User: How does a binder cover a greasy helical patch with charged side chains along its edges? The target is a bacterial DUF7793 domain-containing protein.

Target: MIDHIENKFVKYWIEDDILYTVYKDGASIDLSGAIKIVKDRLFLQQGKDFLIYCDLRGVKSVNKSARNYFALEGSVLIKAVALLVNPPLTSAISGFFLKANNPAFKIQIFTEKEDAIEFLNNIKTID

Starting minibinder, 93 residues: SDEELQEILISAVIVLVYATIAYFKKTGDKEKAAKYLDSRLKFAIDTVEDYKHIKNKKRFMKRLRENLPDVLALAKRNGYEIDPDYIIKKVKQ

Modelled complex:
Amino acid sequence: MIDHIENKFVKYWIEDDILYTVYKDGASIDLSGAIKIVKDRLFLQQGKDFLIYCDLRGVKSVNKSARNYFALEGSVLIKAVALLVNPPLTSAISGFFLKANNPAFKIQIFTEKEDAIEFLNNIKTID
Amino acid sequence: SDEELQEILISAVIVLVYATIAYFKKTGDKEKAAKYLDSRLKFAIDTVEDYKHIKNKKRFMKRLRENLPDVLALAKRNGYEIDPDYIIKKVKQ
Repeated sequence: MIDHIENKFVKYWIEDDILYTVYKDGASIDLSGAIKIVKDRLFLQQGKDFLIYCDLRGVKSVNKSARNYFALEGSVLIKAVALLVNPPLTSAISGFFLKANNPAFKIQIFTEKEDAIEFLNNIKTID
Repeated sequence: SDEELQEILISAVIVLVYATIAYFKKTGDKEKAAKYLDSRLKFAIDTVEDYKHIKNKKRFMKRLRENLPDVLALAKRNGYEIDPDYIIKKVKQ
């Protein structure tokens, strides 16, 4: 049973029904990277949707084609996302996710890991 | 390398199969799921042309066919069977 995956850009693992995503420091993501990132997430998920903890603090840049890919194919099998970011880098990335994503799932931005996990755990108890 | 570009396109096709499964599970509508897959495969094909084209297309098609069974089996288990030959045909266009 596979419960973790790592590639050039990101580390994934599943713990307590949450899919954890931690971007590596200095990650600069183009379309080819976005495709690999999404493919590895979906492989780990095996057709199940997840609450996702996503630590973006290592991301240096995400180009336009990668952002568009994350907004379309990259939104597949997501229940909700808690994004962990460093202030003040957050507004361009968060604005992109809020504009591009389907309102069918919640996305919320945090600067503290504990708050992000609490958000996901609150959704878990309702669903 | 040509091998890395092949892997990227194969990965994109696999993602689209996962996306189609999710779309079908959400809608319960096979016709809408088929239209979704068709539209997104066309987009993926256009994207490969932006990546400096795959040089060994015969090997690429062989690798694509070899990488589809697991995700197509998952599609079938979720009630949405996808013909691998349909995917191969669309990618060739």

Expert: It has to bury nonpolar surface while leaving those charges with water or a partner. Every structure and binding outcome here is computed rather than measured. Each mutant is built on and compared with the reference, the best design so far.

User: Binder S11, on helix 1, rests against target K39. Is S11V predicted to improve on the start?

Expert: No, it is a large step backward. No reliable binding arrangement emerges, so contacts cannot explain it. A branched, nonpolar side chain may be a poor neighbour for the lysine.

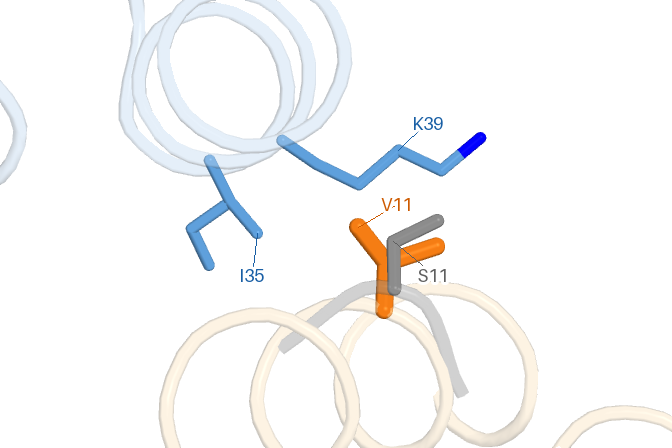
S11V, with the old side chain gray, the new one orange, and target I35 and K39 blue. Here and below, any dashes link polar atoms that lie close in one sampled model; the description keeps to bonds found in a majority of the models.

User: Binder L74, on helix 3, touches target Q46. Before I order L74P, does it hurt predicted binding?

Expert: No, it is essentially neutral and is not kept. Proline still touches Q46, which gains packing from binder Y18 and a hydrogen bond from binder R77. These may offset proline's usual cost in a helix.

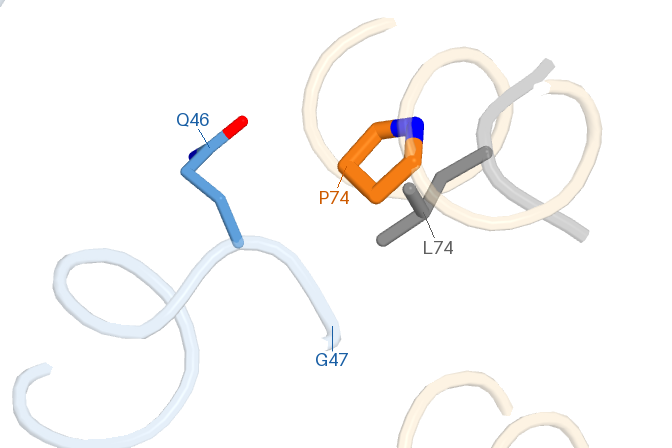
L74P beside target Q46 and G47.

User: Binder V15, on helix 1, nestles among target V38, K39, L42 and E73. Does V15L leave modelled binding better or worse?

Expert: Far worse. The binder has no dependable placement, which suggests this enclosed spot cannot take leucine's longer reach.

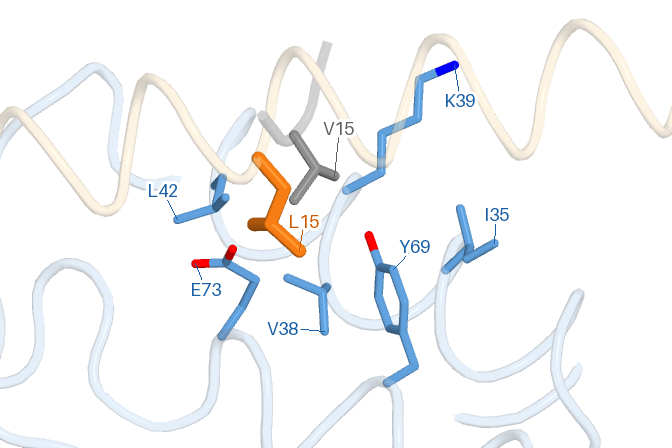
V15L among target V38, K39, L42 and E73.

User: True or false: S11N, changing the serine against target K39, weakens predicted binding.

Expert: False, predicted binding strengthens, and this mutant becomes the reference. Asparagine touches the same lysine. Its longer polar side chain may suit that neighbour, though no new contact accounts for the gain.

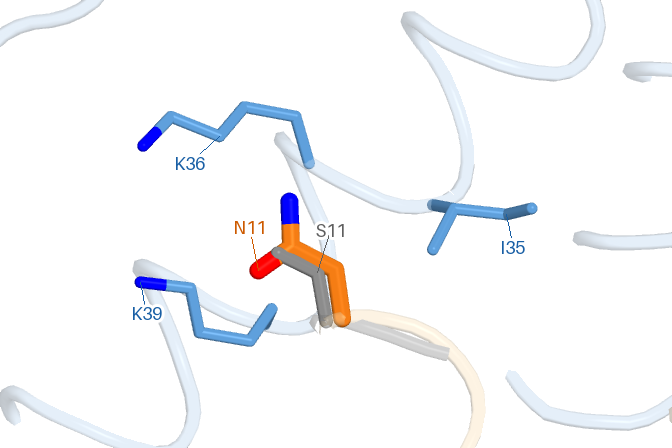
S11N near target I35, K36 and K39.

User: Binder K25, on helix 1, hydrogen-bonds to the backbone of target G47. Is K25H a predicted improvement?

Expert: No, a major setback. Histidine makes no lasting target contact, probably because it cannot match lysine's reach.

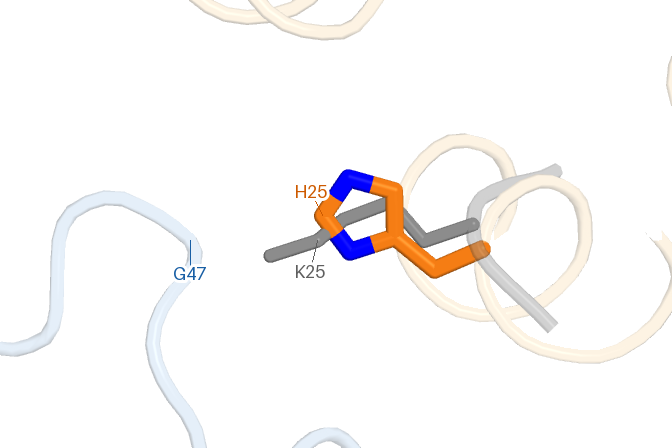
K25H and target G47.

User: Is K25Y, replacing that same link to target G47, expected to hurt binding?

Expert: Yes, predicted binding suffers badly. Tyrosine also finds no stable partner. Both rings can donate hydrogen bonds, so lysine's flexibility or charge seems to matter.

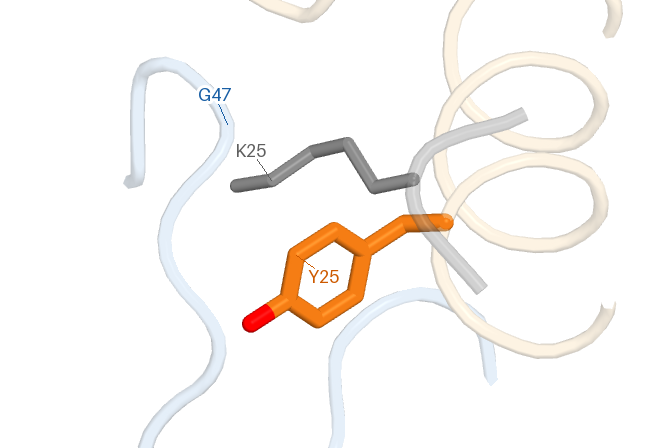
K25Y and target G47.

User: The binder's F43, on helix 2, leans on target L72. Is computed binding better or worse with F43Y?

Expert: Neither, it looks about equal, so the reference stands. Tyrosine retains the L72 contact, and its hydroxyl apparently adds little.

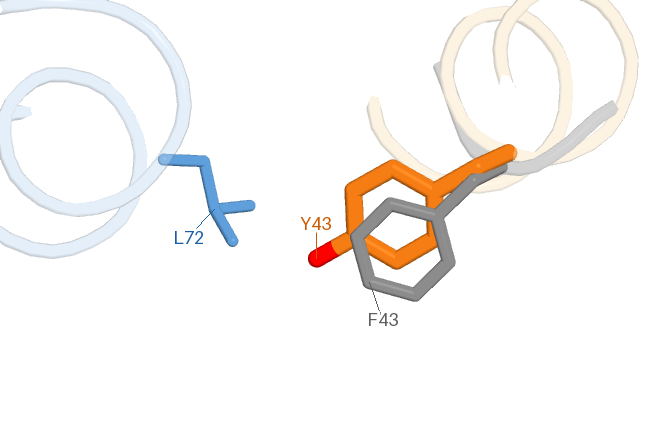
Binder edit F43Y beside target L72.

User: Binder I8, on helix 1, lies against target S32. True or false: I8T makes a weaker binder in the predictions.

Expert: False, it is predicted to be stronger, making S11N+I8T the reference. Threonine still meets S32. A smaller, hydroxyl-bearing side chain plausibly suits a polar serine better, although no new hydrogen bond appears.

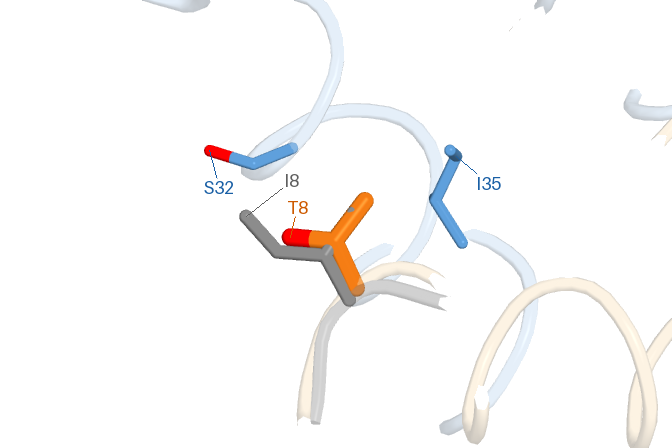
I8T near target S32 and I35.

User: Binder T47, on helix 2, only grazes target L31. Is T47I predicted to beat the reference?

Expert: No, it is roughly equal and is left out. Isoleucine makes fuller contact with L31, but extra nonpolar packing here seems to count for little.

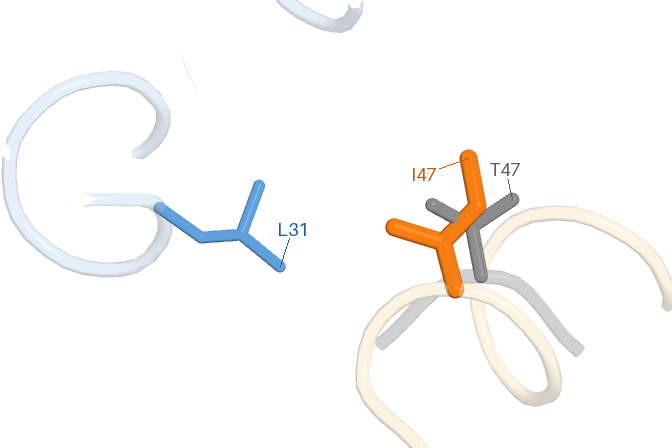
T47I beside target L31.

User: Binder Y18, on helix 1, covers target L42 and F43. Does Y18L hurt modelled binding?

Expert: Yes, it suffers. Leucine touches both residues, while binder D70 gains contact with target F43 and binder R77 hydrogen-bonds to target Q46. However, binder V15 loses target L42. The broad aromatic ring probably fits this patch in a way the added contacts cannot replace.

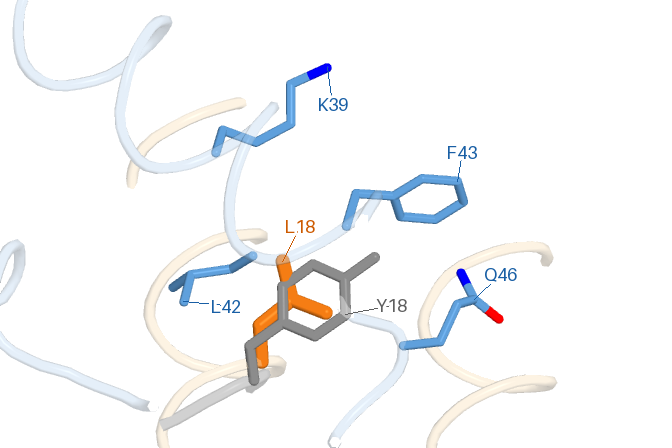
Y18L with target L42, F43 and Q46.

User: Does L74Y, replacing the leucine against target Q46, make predicted binding better or worse?

Expert: Worse. Tyrosine meets target G47 instead, and binder V15 picks up target E73. Binder Y18 loses target F43, A22 loses target L77, and K25 loses its bond to G47. The bulky ring may be prying neighbouring contacts apart.

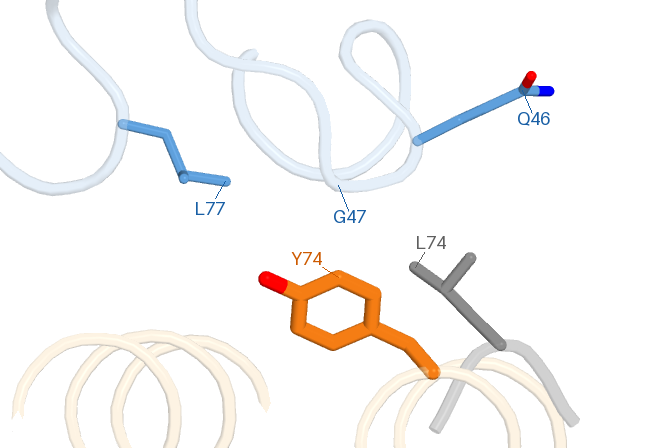
L74Y with target Q46, G47 and L77.

User: Binder A12, on helix 1, contacts target I35. True or false: A12L weakens computed binding.

Expert: False, it hardly shifts, and alanine stays. Leucine reaches target Y69 as well as I35, and binder V15 gains target E73. There appears to be room here, with little reward for filling it.

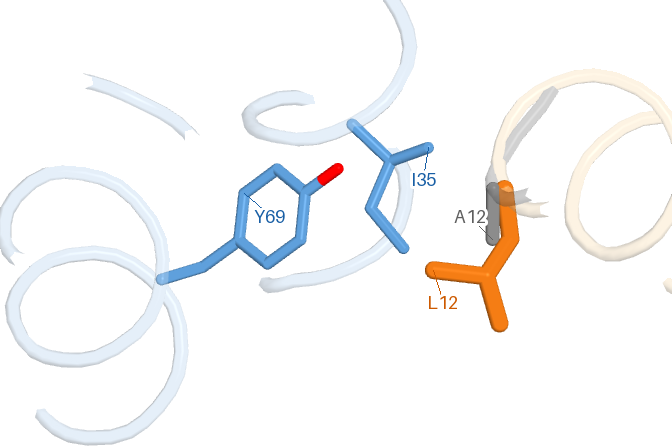
A12L near target I35 and Y69.

User: L74E puts an acid in place of the leucine touching target Q46. Is it a predicted improvement?

Expert: No, a large step backward. Yet glutamate touches target Q46 and G47, binder V15 gains target E73, and binder R40 hydrogen-bonds to the backbone of target L72. Those contacts do not explain the loss. Partly burying a charge may carry a cost that leucine, proline and tyrosine avoid.

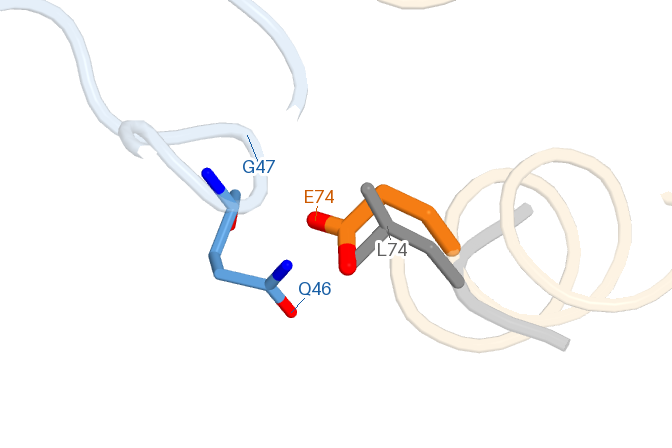
L74E beside target Q46 and G47.

User: Binder N11 sits against target K39. Before I order N11D, is it expected to hurt binding?

Expert: No, it is essentially neutral, so asparagine remains. Aspartate adds a salt bridge to K39, and binder V15 gains target E73. The cost of stripping water from the charges may cancel their attraction. Serine, asparagine and aspartate all outperform valine, pointing to a need for polarity.

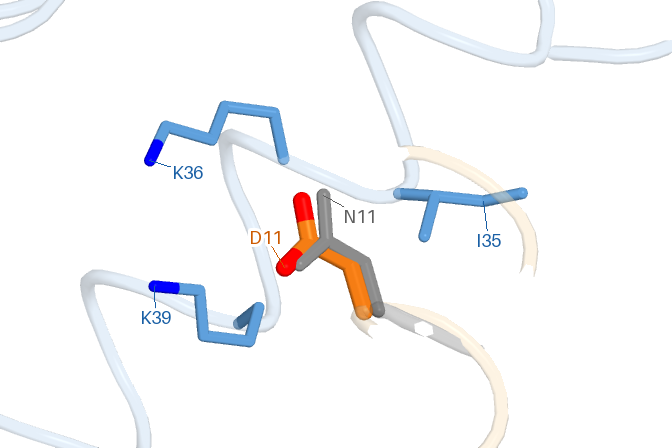
N11D near target I35, K36 and K39.

User: In this reference, binder F43 just brushes target L72 and E73. Is modelled binding better or worse with F43A?

Expert: Neither, and the reference is unchanged. Alanine has no persistent target contact. With tyrosine also neutral, the ring appears to contribute little.

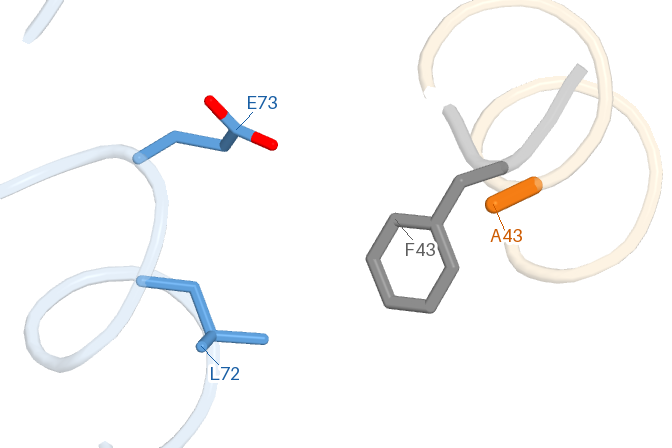
Binder edit F43A with target L72 and E73.

User: True or false: Y18E, replacing the ring over target L42 and F43, weakens predicted binding.

Expert: True, and greatly. Glutamate holds no consistent contact, the binder shifts position, and binder V15 loses target L42. A charge likely suits this greasy patch much less than leucine, which at least preserves nonpolar packing.

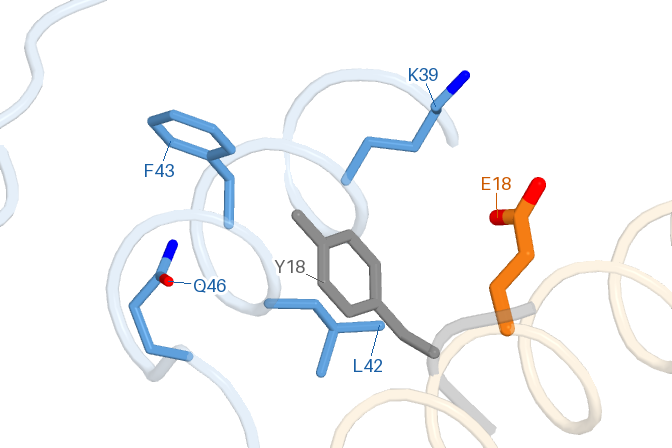
Y18E with target K39, L42 and F43.

User: Binder R40, on helix 2, forms a salt bridge with target E73. Is R40M predicted to improve on the reference?

Expert: No, it falls far behind, and the binder's placement becomes uncertain. Methionine is long but uncharged, so the lost charge pairing is the likely cause.

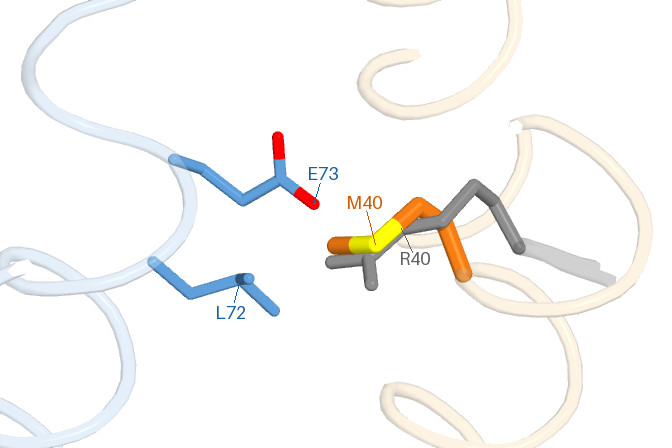
R40M near target L72 and E73.

User: Which design ranks highest overall?

Expert: I8T+S11N, predicted to bind far better than the start, with a confidently modelled interface.

Its sequence: SDEELQETLINAVIVLVYATIAYFKKTGDKEKAAKYLDSRLKFAIDTVEDYKHIKNKKRFMKRLRENLPDVLALAKRNGYEIDPDYIIKKVKQ

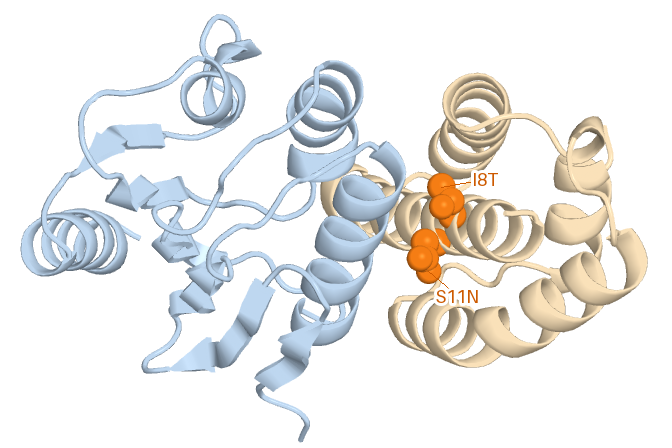
The final complex, with the target pale blue, the binder pale orange, and the I8T and S11N side chains as orange spheres.

User: What does this target want from a binder?

Expert: The predictions favor a helix laid along its nonpolar patch, with compact binder V15 against target V38, K39 and L42, and aromatic binder Y18 over target L42 and F43. Binder A12, I14, L16, A19 and A22 complete that face. Positive side chains appear to anchor it: binder K25 reaches the backbone of target G47, and binder R40 pairs with target E73.

They also favor modest polar residues, with threonine at binder position 8 facing target S32, and asparagine or aspartate at 11 facing target K39. Binder position 74 accepts leucine or proline, while added bulk at 12, 43 or 47 brings no clear gain.

The binder changes they argue against are valine at 11, a longer side chain at 15, loss of the ring at 18, rings at 25, tyrosine at 74, glutamate at 18 or 74, and removal of the charge at 40.